# Redesigning a nanobody against the Doc toxin

The target is Doc, the death on curing protein from Pseudomonadota: MTSAVQWEKQAQADREAIFRYLYKEAGLAVASATDDRFVSMADILQDNPQAGVKAGKTEKQRKLVVPRFPFIIVYAVEEQVVRILRVLHTSRKIAGHYRKS

The starting nanobody, numbered sequentially along its chain: QVQLQESGGGLVQAGGSLRLSCAASGHTSNILAIGWFRQAPGKEREFVGAIIWRFGITSYADSVKDRFTISRDNAKNTVYLEMNNLKPEDTAVYYCAAALNPTSPLSRPEKYNYWGQGTQVTVSS

Predicted starting complex, target first:
Amino acid sequence: MTSAVQWEKQAQADREAIFRYLYKEAGLAVASATDDRFVSMADILQDNPQAGVKAGKTEKQRKLVVPRFPFIIVYAVEEQVVRILRVLHTSRKIAGHYRKS
Amino acid sequence: QVQLQESGGGLVQAGGSLRLSCAASGHTSNILAIGWFRQAPGKEREFVGAIIWRFGITSYADSVKDRFTISRDNAKNTVYLEMNNLKPEDTAVYYCAAALNPTSPLSRPEKYNYWGQGTQVTVSS
């Protein structure tokens, strides 16, 4: 069963913000490779929407840790659609008072 | 394995406008940035501006900021340089260039792997 992957507006904004930061701090090659990793991790969800762990208040929301990188992908599983909700740095808290540094 | 072709150059009166095009072909999926450079007679090649392919992030040399705009056609592998309020000192051959593995900064010509043949822009008073 293959699901379509949809990047929500906020997730696209997260990707751009991370890209701009990494470009400034580490250069274009690093920024591009990092965003490529986000895309490849999201592509895994097409065939394996259960790859992440359950997260949040709903049964459909999950998070996927990006291996060896300090990022997580927050997504929701719906019929035939995986919606990528956020891409967040792991050292920035998602719950409580520290949403979106 | 990337070919770049500039077009749109010509003669224009001071204060006028001109739009240059840079058409990319070949292995364009590997392009990370497109830069515009210019070279006037007797001068060194000068950075004009660049667009980062991902997210369309632009940057410009101070001398052309607020007069020049770089954009990308969503449906084509084509980048544009819109030049407004042109001055005689903008007279030069304009080149587009593609970077496949750039390190910062994009203003340095040695960071670009492929270059177009150039198009002449002449601004008369």

All structures and binding effects here are computed, not measured, and may be mistaken.

## Round 1: A99M and S104N

Do A99M and S104N make the nanobody a weaker binder of Doc?

No, a stronger one is predicted. In the binder's CDR3, Ser104 only grazes Doc's Tyr23, Gly27 and Leu28. Asn104 rests against Gly27, in a target loop, and hydrogen bonds to the backbone of Leu28. Glycine has no side chain to shield the nearby backbone, which plausibly suits a small amide.

The binder's Met99 brushes Doc's Leu28, where alanine makes no lasting contact, and its Pro102 gains contact with Doc's Ala29. The swaps share the credit, and this design becomes the template for the next round.

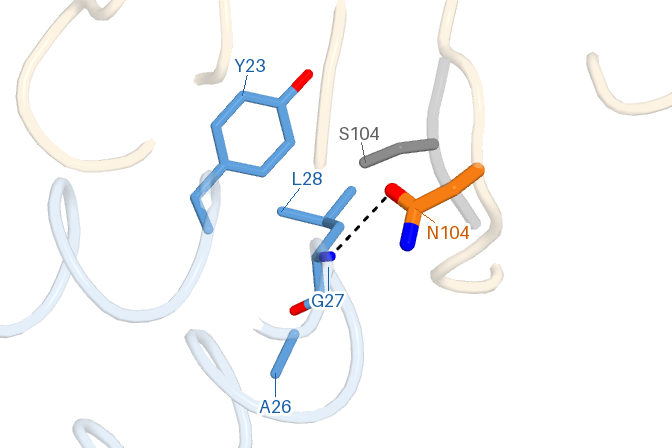
S104N beside Doc's Tyr23, Gly27 and Leu28, with the old side chain gray, the new one orange and target residues blue. The close-ups each come from a single predicted structure, whose polar contacts are dashed; the text counts only contacts that most of the models share.

## Round 2: R54K and T103S

What is the binding outcome of R54K with T103S?

A predicted improvement. In CDR2, the binder's Arg54 lies against Doc's Phe19 and Asp35 and forms salt bridges with Asp35 and Asp36. Lysine keeps all of this, but gives up a hydrogen bond to the backbone of Doc's Ser32 and sits near the like charge of its Arg15. Binder position 103 grazes Doc's Leu28 as either threonine or serine. The contacts do not explain the gain. Both swaps enter the template.

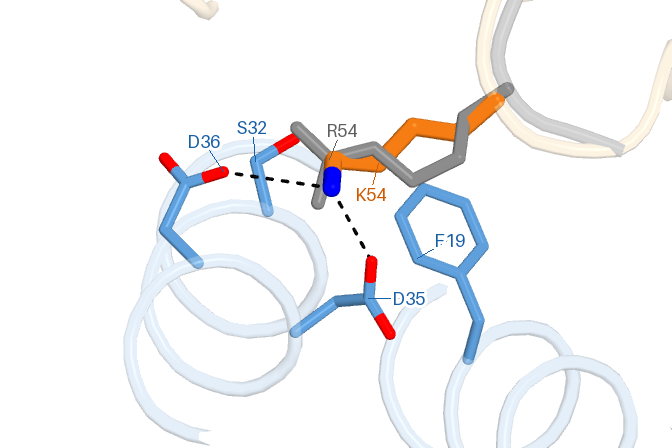
R54K with Doc's Phe19, Ser32, Asp35 and Asp36.

## Round 3: I52Y and F55N

After I52Y and F55N, does the binder attach to Doc better than before?

No, it is predicted to attach far less well. In the template's CDR2, Ile52 fits against Doc's Phe19, Tyr23 and Leu28, while Phe55 covers Arg15, Glu16, Phe19 and Asp35 on the target's helices. The variant has no reliable docked position, so its contacts are unknown. Tyrosine may crowd the hydrophobic patch, and asparagine may be too small and polar to replace a ring. The template stays.

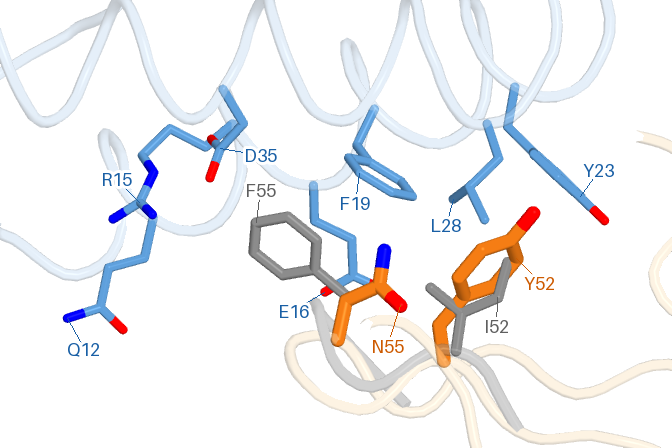
I52Y and F55N laid onto the template's pose, near Doc's Arg15, Phe19, Tyr23 and Leu28.

## Round 4: F55N and M99Y

Are F55N and M99Y expected to increase affinity for Doc?

No, a large decrease is expected. The binder loses the broad contact of Phe55, trades the light touch of Met99 on Doc's Leu28 for a bulkier residue, and again cannot be placed with confidence. F55N is common to this round and the previous one, making it the likelier cause, though it is never tested alone.

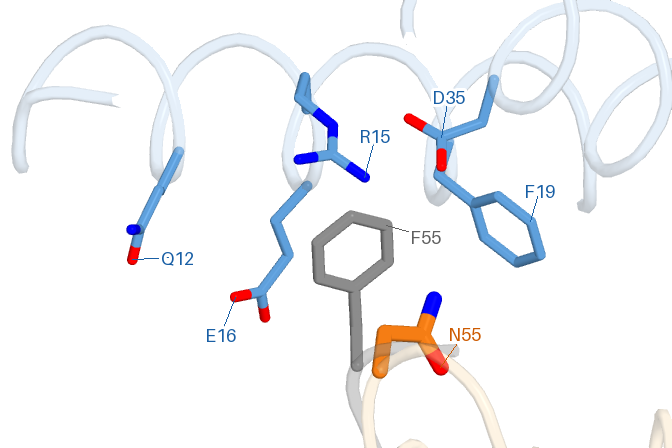
F55N laid onto the template's pose, near Doc's Arg15, Glu16, Phe19 and Asp35.

## Round 5: S103Y and N104K

Do S103Y and N104K give better affinity than the template has?

No, the predicted affinity is poorer. The binder's Tyr103, despite its size, only skims Doc's Leu28, as serine does. Lys104 hydrogen bonds to the backbone of Doc's Lys24, giving up asparagine's contact with Gly27 and its bond to Leu28. The longer side chain seems a worse match for this turn in the target, and neither swap is kept.

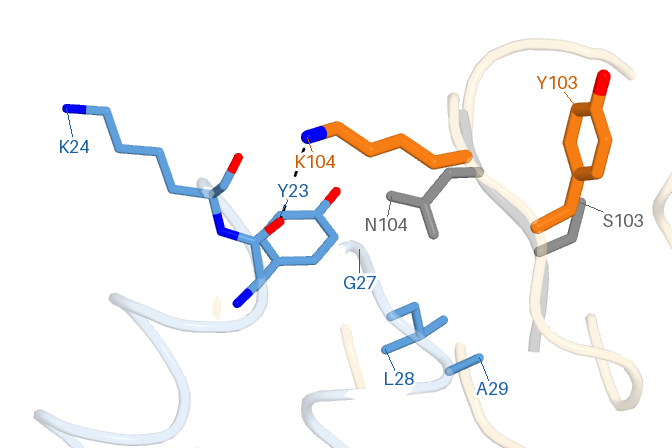
S103Y and N104K with Doc's Lys24, Gly27 and Leu28.

## Round 6: K54L and F55V

How does the variant with K54L and F55V compare with the template in affinity?

It is predicted to fall far short. The binder's Leu54 touches Doc's Glu16 and Phe19 but cannot form lysine's salt bridges. Val55 keeps Doc's Glu16 and Phe19, loses Arg15 and Asp35, and meets Arg20, to which its backbone hydrogen bonds.

The changes spread. The binder's Ile57 leaves Doc's Phe19 and Arg20 for Tyr23, its Asn104 comes off Gly27, and its Leu32 gains Ser32. The new contacts apparently cannot make up for a lost charge and a lost ring.

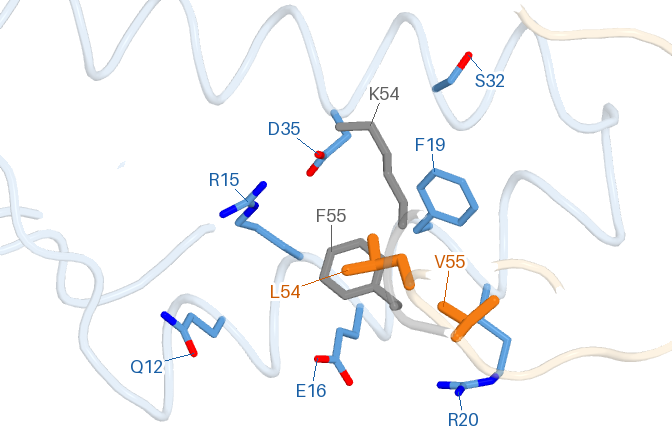
K54L and F55V with Doc's Glu16, Phe19, Arg20 and Asp35.

## Round 7: S103N and N104V

Do S103N and N104V make this a weaker binder?

Yes, weaker in the prediction. Valine has no side-chain group to hydrogen bond with the backbone of Doc's Leu28, and binder position 104 loses all steady contact. Asn103 brushes Doc's Ala29 instead of Leu28, and the binder's Pro102 also lets go of Leu28. A looser CDR3 probably accounts for the drop, and the template is retained.

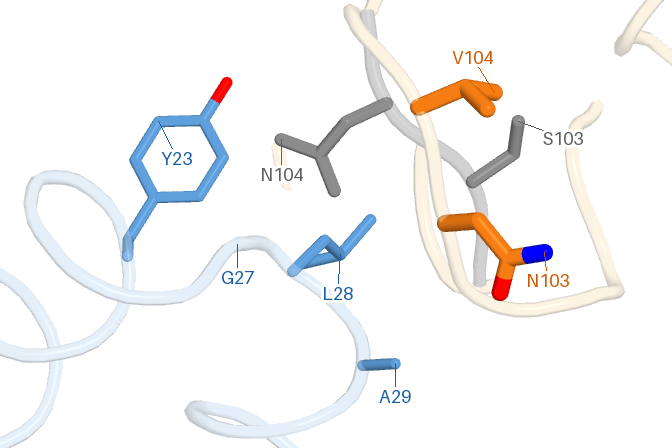
S103N and N104V with Doc's Gly27, Leu28 and Ala29.

## Round 8: F55Y and I57N

What happens to binding with F55Y and I57N?

A large reduction is predicted. The binder's Tyr55 keeps phenylalanine's contacts and adds hydrogen bonds to Doc's Asp35 and, through its own backbone, Arg20. In CDR2, Ile57 lies on Doc's Phe19 and Arg20, whereas Asn57 hydrogen bonds to Arg20 and leaves Phe19. The binder's Lys54 loses Phe19 too.

Uncovering that ring may cost more than the new bonds return, since polar groups must shed water to pair up. The swaps are dropped.

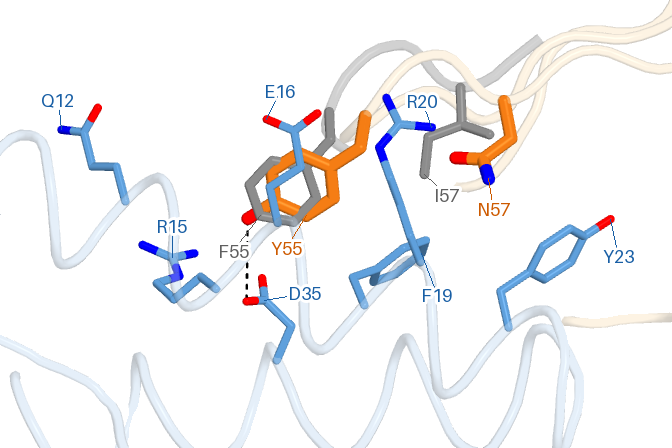
F55Y and I57N with Doc's Phe19, Arg20 and Asp35.

## Round 9: K54D and P102I

With K54D and P102I, does the binder hold Doc better than before?

No, the modelled hold is much weaker, and no dependable pose emerges. Aspartate puts a negative charge where the binder's Lys54 pairs with Doc's Asp35 and Asp36, so repulsion is likely. Replacing Pro102, which sits on Doc's Leu28 and Ala29, may also unsettle CDR3 by removing a rigid backbone constraint.

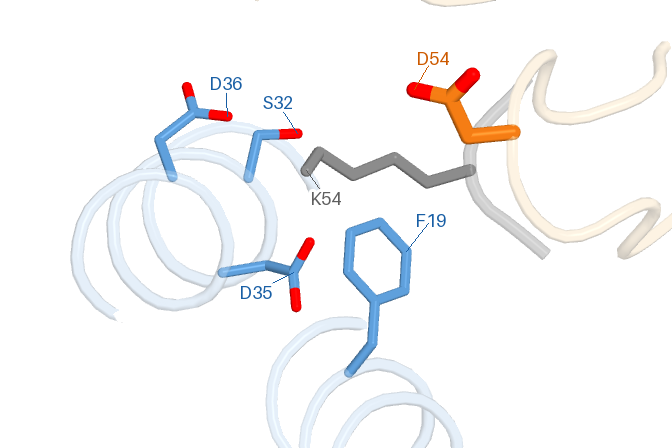
K54D laid onto the template's pose, near Doc's Phe19, Asp35 and Asp36.

## Round 10: K54R and P105L

Are K54R and P105L expected to raise affinity?

No, a decrease is expected. The binder's Arg54 keeps the salt bridges, regains the hydrogen bond to the backbone of Doc's Ser32 and avoids the close approach to Arg15. Binder position 105 has no steady target contact before or after, so the contacts leave the loss unexplained. Pro105 may help shape CDR3, or lysine may suit position 54 better, as round 2 also hints. The template keeps both.

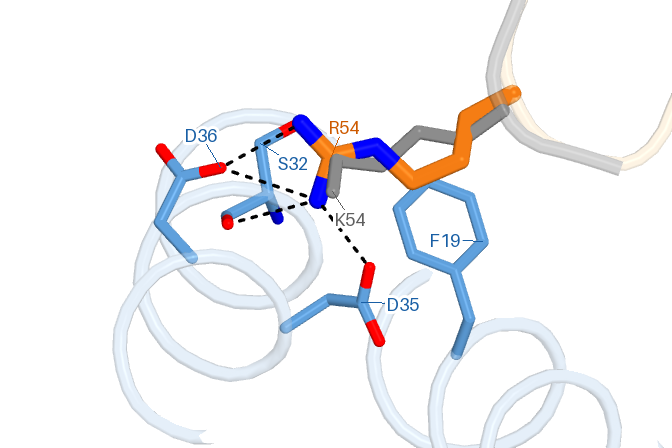
K54R with Doc's Phe19, Ser32, Asp35 and Asp36.

## Round 11: F55K and I57D

Do F55K and I57D improve on the template's affinity?

No, the computed affinity is far poorer, and the binder's placement is uncertain. Two hydrophobic residues that cover Doc's Phe19 become charged. Lys55 could in principle pair with Doc's Glu16 or Asp35, and Asp57 with its Arg20, but nearby opposite charges seem no substitute for nonpolar contact.

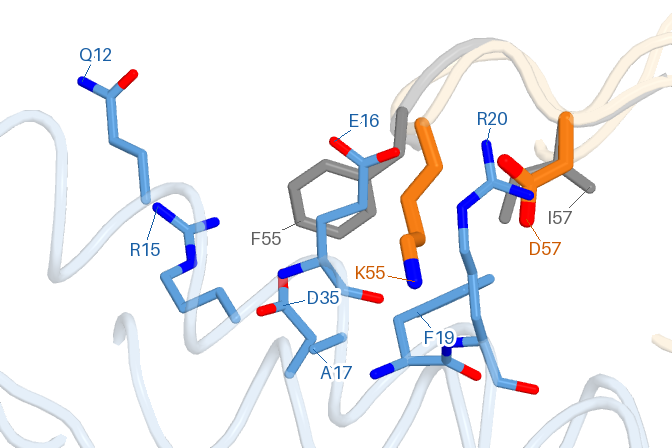
F55K and I57D laid onto the template's pose, near Doc's Glu16, Phe19, Arg20 and Asp35.

## Round 12: N104W and L106W

How does the variant with N104W and L106W measure up to the template?

Its predicted affinity is far lower. In the template's CDR3, Asn104 fits closely against Doc's Gly27, and Leu106 lightly touches Doc's Tyr23 and Leu28. With tryptophan at both positions, no trustworthy pose is found. Two such large rings may not fit around the target's loop.

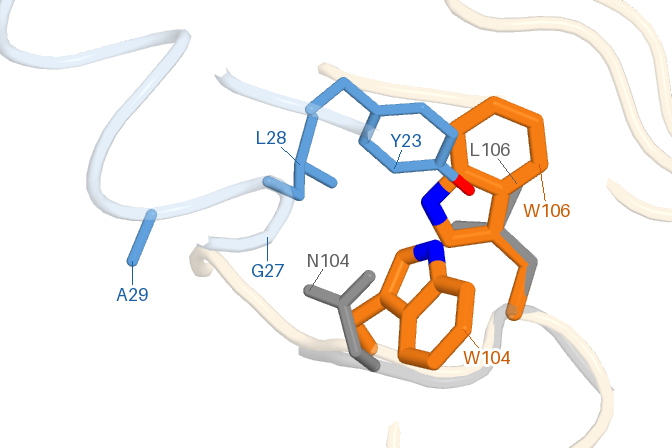
N104W and L106W laid onto the template's pose, near Doc's Tyr23, Gly27 and Leu28.

## Round 13: L32V and W53R

Do L32V and W53R weaken the binder?

No, they are predicted to strengthen it. In CDR1, the binder's Leu32 touches Doc's Leu28 in the starting design but has no steady contact in the template. The shorter, branched Val32 restores that hydrophobic contact. In CDR2, neither Trp53 nor Arg53 steadily touches Doc, although arginine might add a longer-range attraction to its acidic residues. Either swap could be responsible, and the pair forms the new template.

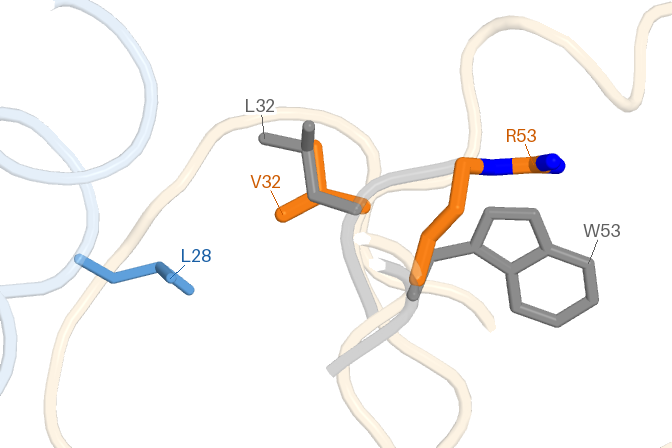
L32V and W53R with Doc's Leu28.

## Round 14: I52N and I57L

What is the effect on binding of I52N with I57L?

A large predicted reduction. The binder's Ile52 sits firmly on Doc's Phe19, Tyr23 and Leu28, which the polar Asn52 only grazes. Leu57 retains isoleucine's contacts with Doc's Phe19 and Arg20. This points to position 52 as the probable cause, although leucine's different shape could contribute. Both isoleucines stay.

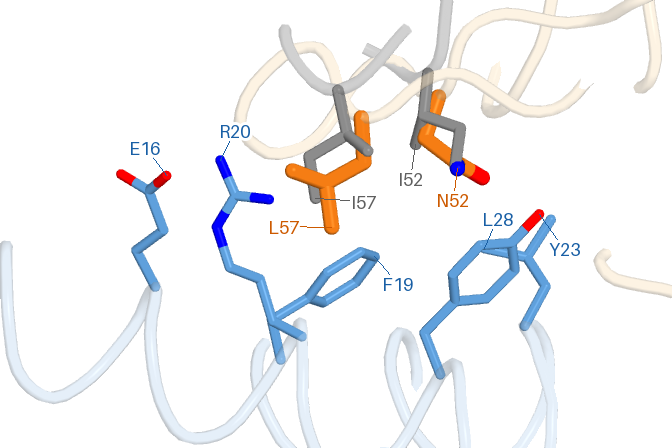
I52N and I57L with Doc's Phe19, Arg20, Tyr23 and Leu28.

## Round 15: F55K and I57W

After F55K and I57W, does the binder attach more tightly?

No, far less tightly by prediction. The pose shifts, and the binder's Trp57 takes over the site of Phe55 on Doc's Arg15, Glu16, Phe19 and Asp35. Lys55 forms salt bridges with Doc's Asp35 and Asp36 and replaces Lys54 as the charge near Arg15.

The binder's Thr58 and Leu106 gain backbone hydrogen bonds to Doc's Arg20 and Tyr23 respectively, and its Asn104 meets Tyr23. However, its Ile52 loses Doc's Tyr23 and Leu28. Refilling the aromatic site seems to come at the expense of the neighboring hydrophobic patch, and the template stands.

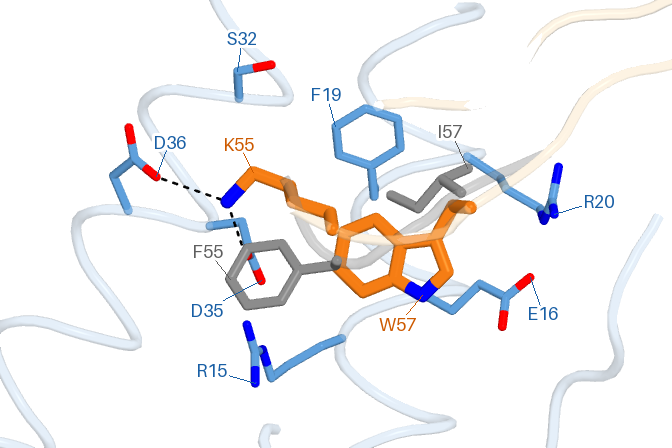
F55K and I57W with the old binder laid onto the new pose, near Doc's Arg15, Phe19, Asp35 and Asp36.

## Round 16: K54R and I57P

Should K54R and I57P be expected to increase affinity?

No, a decrease is expected. The binder's Arg54 again keeps the salt bridges and bonds to the backbone of Doc's Ser32. Pro57 preserves the contacts with Doc's Phe19 and Arg20, and the backbone of the binder's Phe55 gains a hydrogen bond to Arg20. None of this explains the drop. Proline may strain CDR2, or arginine may again be the poorer choice, and neither is adopted.

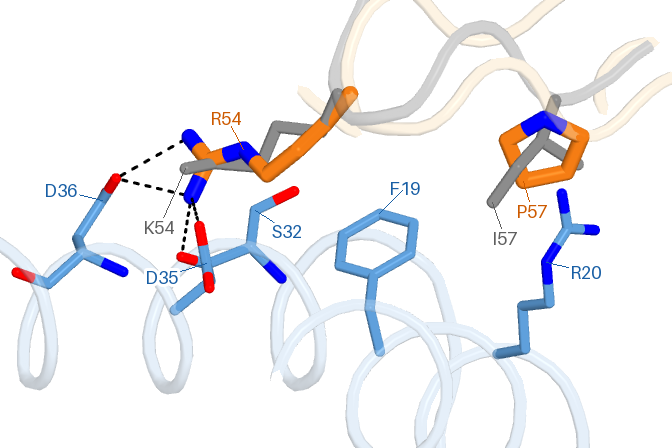
K54R and I57P with Doc's Phe19, Arg20, Ser32 and Asp35.

## Round 17: K54F and N104T

Do K54F and N104T give better affinity than the template's?

No, poorer affinity is predicted. The binder's Phe54 lies against Doc's Phe19, Ser32, Asp35 and Asp36 without forming salt bridges. Its neighbor Arg53 now pairs with Asp36, perhaps softening the loss. Thr104 keeps the hydrogen bond to Doc's Leu28 but leaves Gly27, and the binder's Ile52 loses Doc's Tyr23. Several lost contacts may add up here, and the template is unchanged.

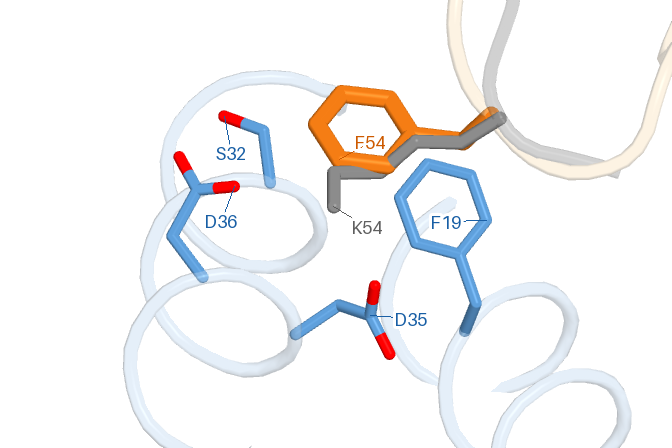
K54F with Doc's Phe19, Ser32, Asp35 and Asp36.

## Round 18: K54L and I57S

Where does the variant with K54L and I57S stand against the template in affinity?

Far below it, according to the prediction, and without a reliable pose. Leucine removes the charge that pairs with Doc's Asp35 and Asp36, while serine offers little to cover its Phe19 and Arg20. Both losses probably matter, and the swaps are discarded.

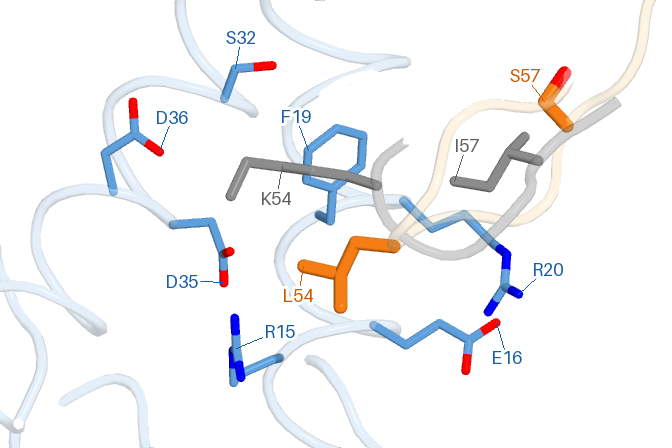
K54L and I57S laid against Doc's Phe19, Arg20, Asp35 and Asp36.

## The final design

The best design overall comes from round 13: QVQLQESGGGLVQAGGSLRLSCAASGHTSNIVAIGWFRQAPGKEREFVGAIIRKFGITSYADSVKDRFTISRDNAKNTVYLEMNNLKPEDTAVYYCAAMLNPSNPLSRPEKYNYWGQGTQVTVSS

It carries L32V, W53R, R54K, A99M, T103S and S104N. It is predicted to bind far better than the starting nanobody, and its interface is modelled with confidence.

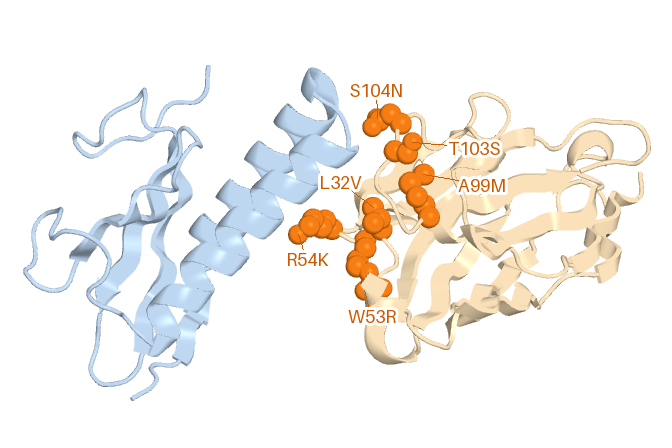
The final complex, with Doc pale blue, the binder pale orange and side chains that differ from the start as orange spheres.

## What Doc wants from a binder

Because the swaps come in pairs, each preference is an inference. The predictions favor a hydrophobic CDR2 cluster around Doc's Phe19. The binder's Ile52 also reaches Doc's Tyr23 and Leu28, Phe55 spans Arg15, Glu16 and Asp35, and Ile57 lies along Arg20. Every variant that alters one of these three fares worse.

At binder position 54, they favor a positive charge facing Doc's Asp35 and Asp36, with lysine perhaps ahead of arginine. Around Doc's Gly27, Leu28 and Ala29, they favor compact side chains: Val32 and Pro102 for nonpolar contact, and Asn104 to rest on the glycine and bond to the target's backbone.

They argue against polar or charged replacements in the CDR2 cluster, an acidic or uncharged residue at position 54, and added bulk at positions 103 to 106. Extra hydrogen bonds bring no predicted benefit in variants that give up hydrophobic contact with Doc's Phe19 or Leu28.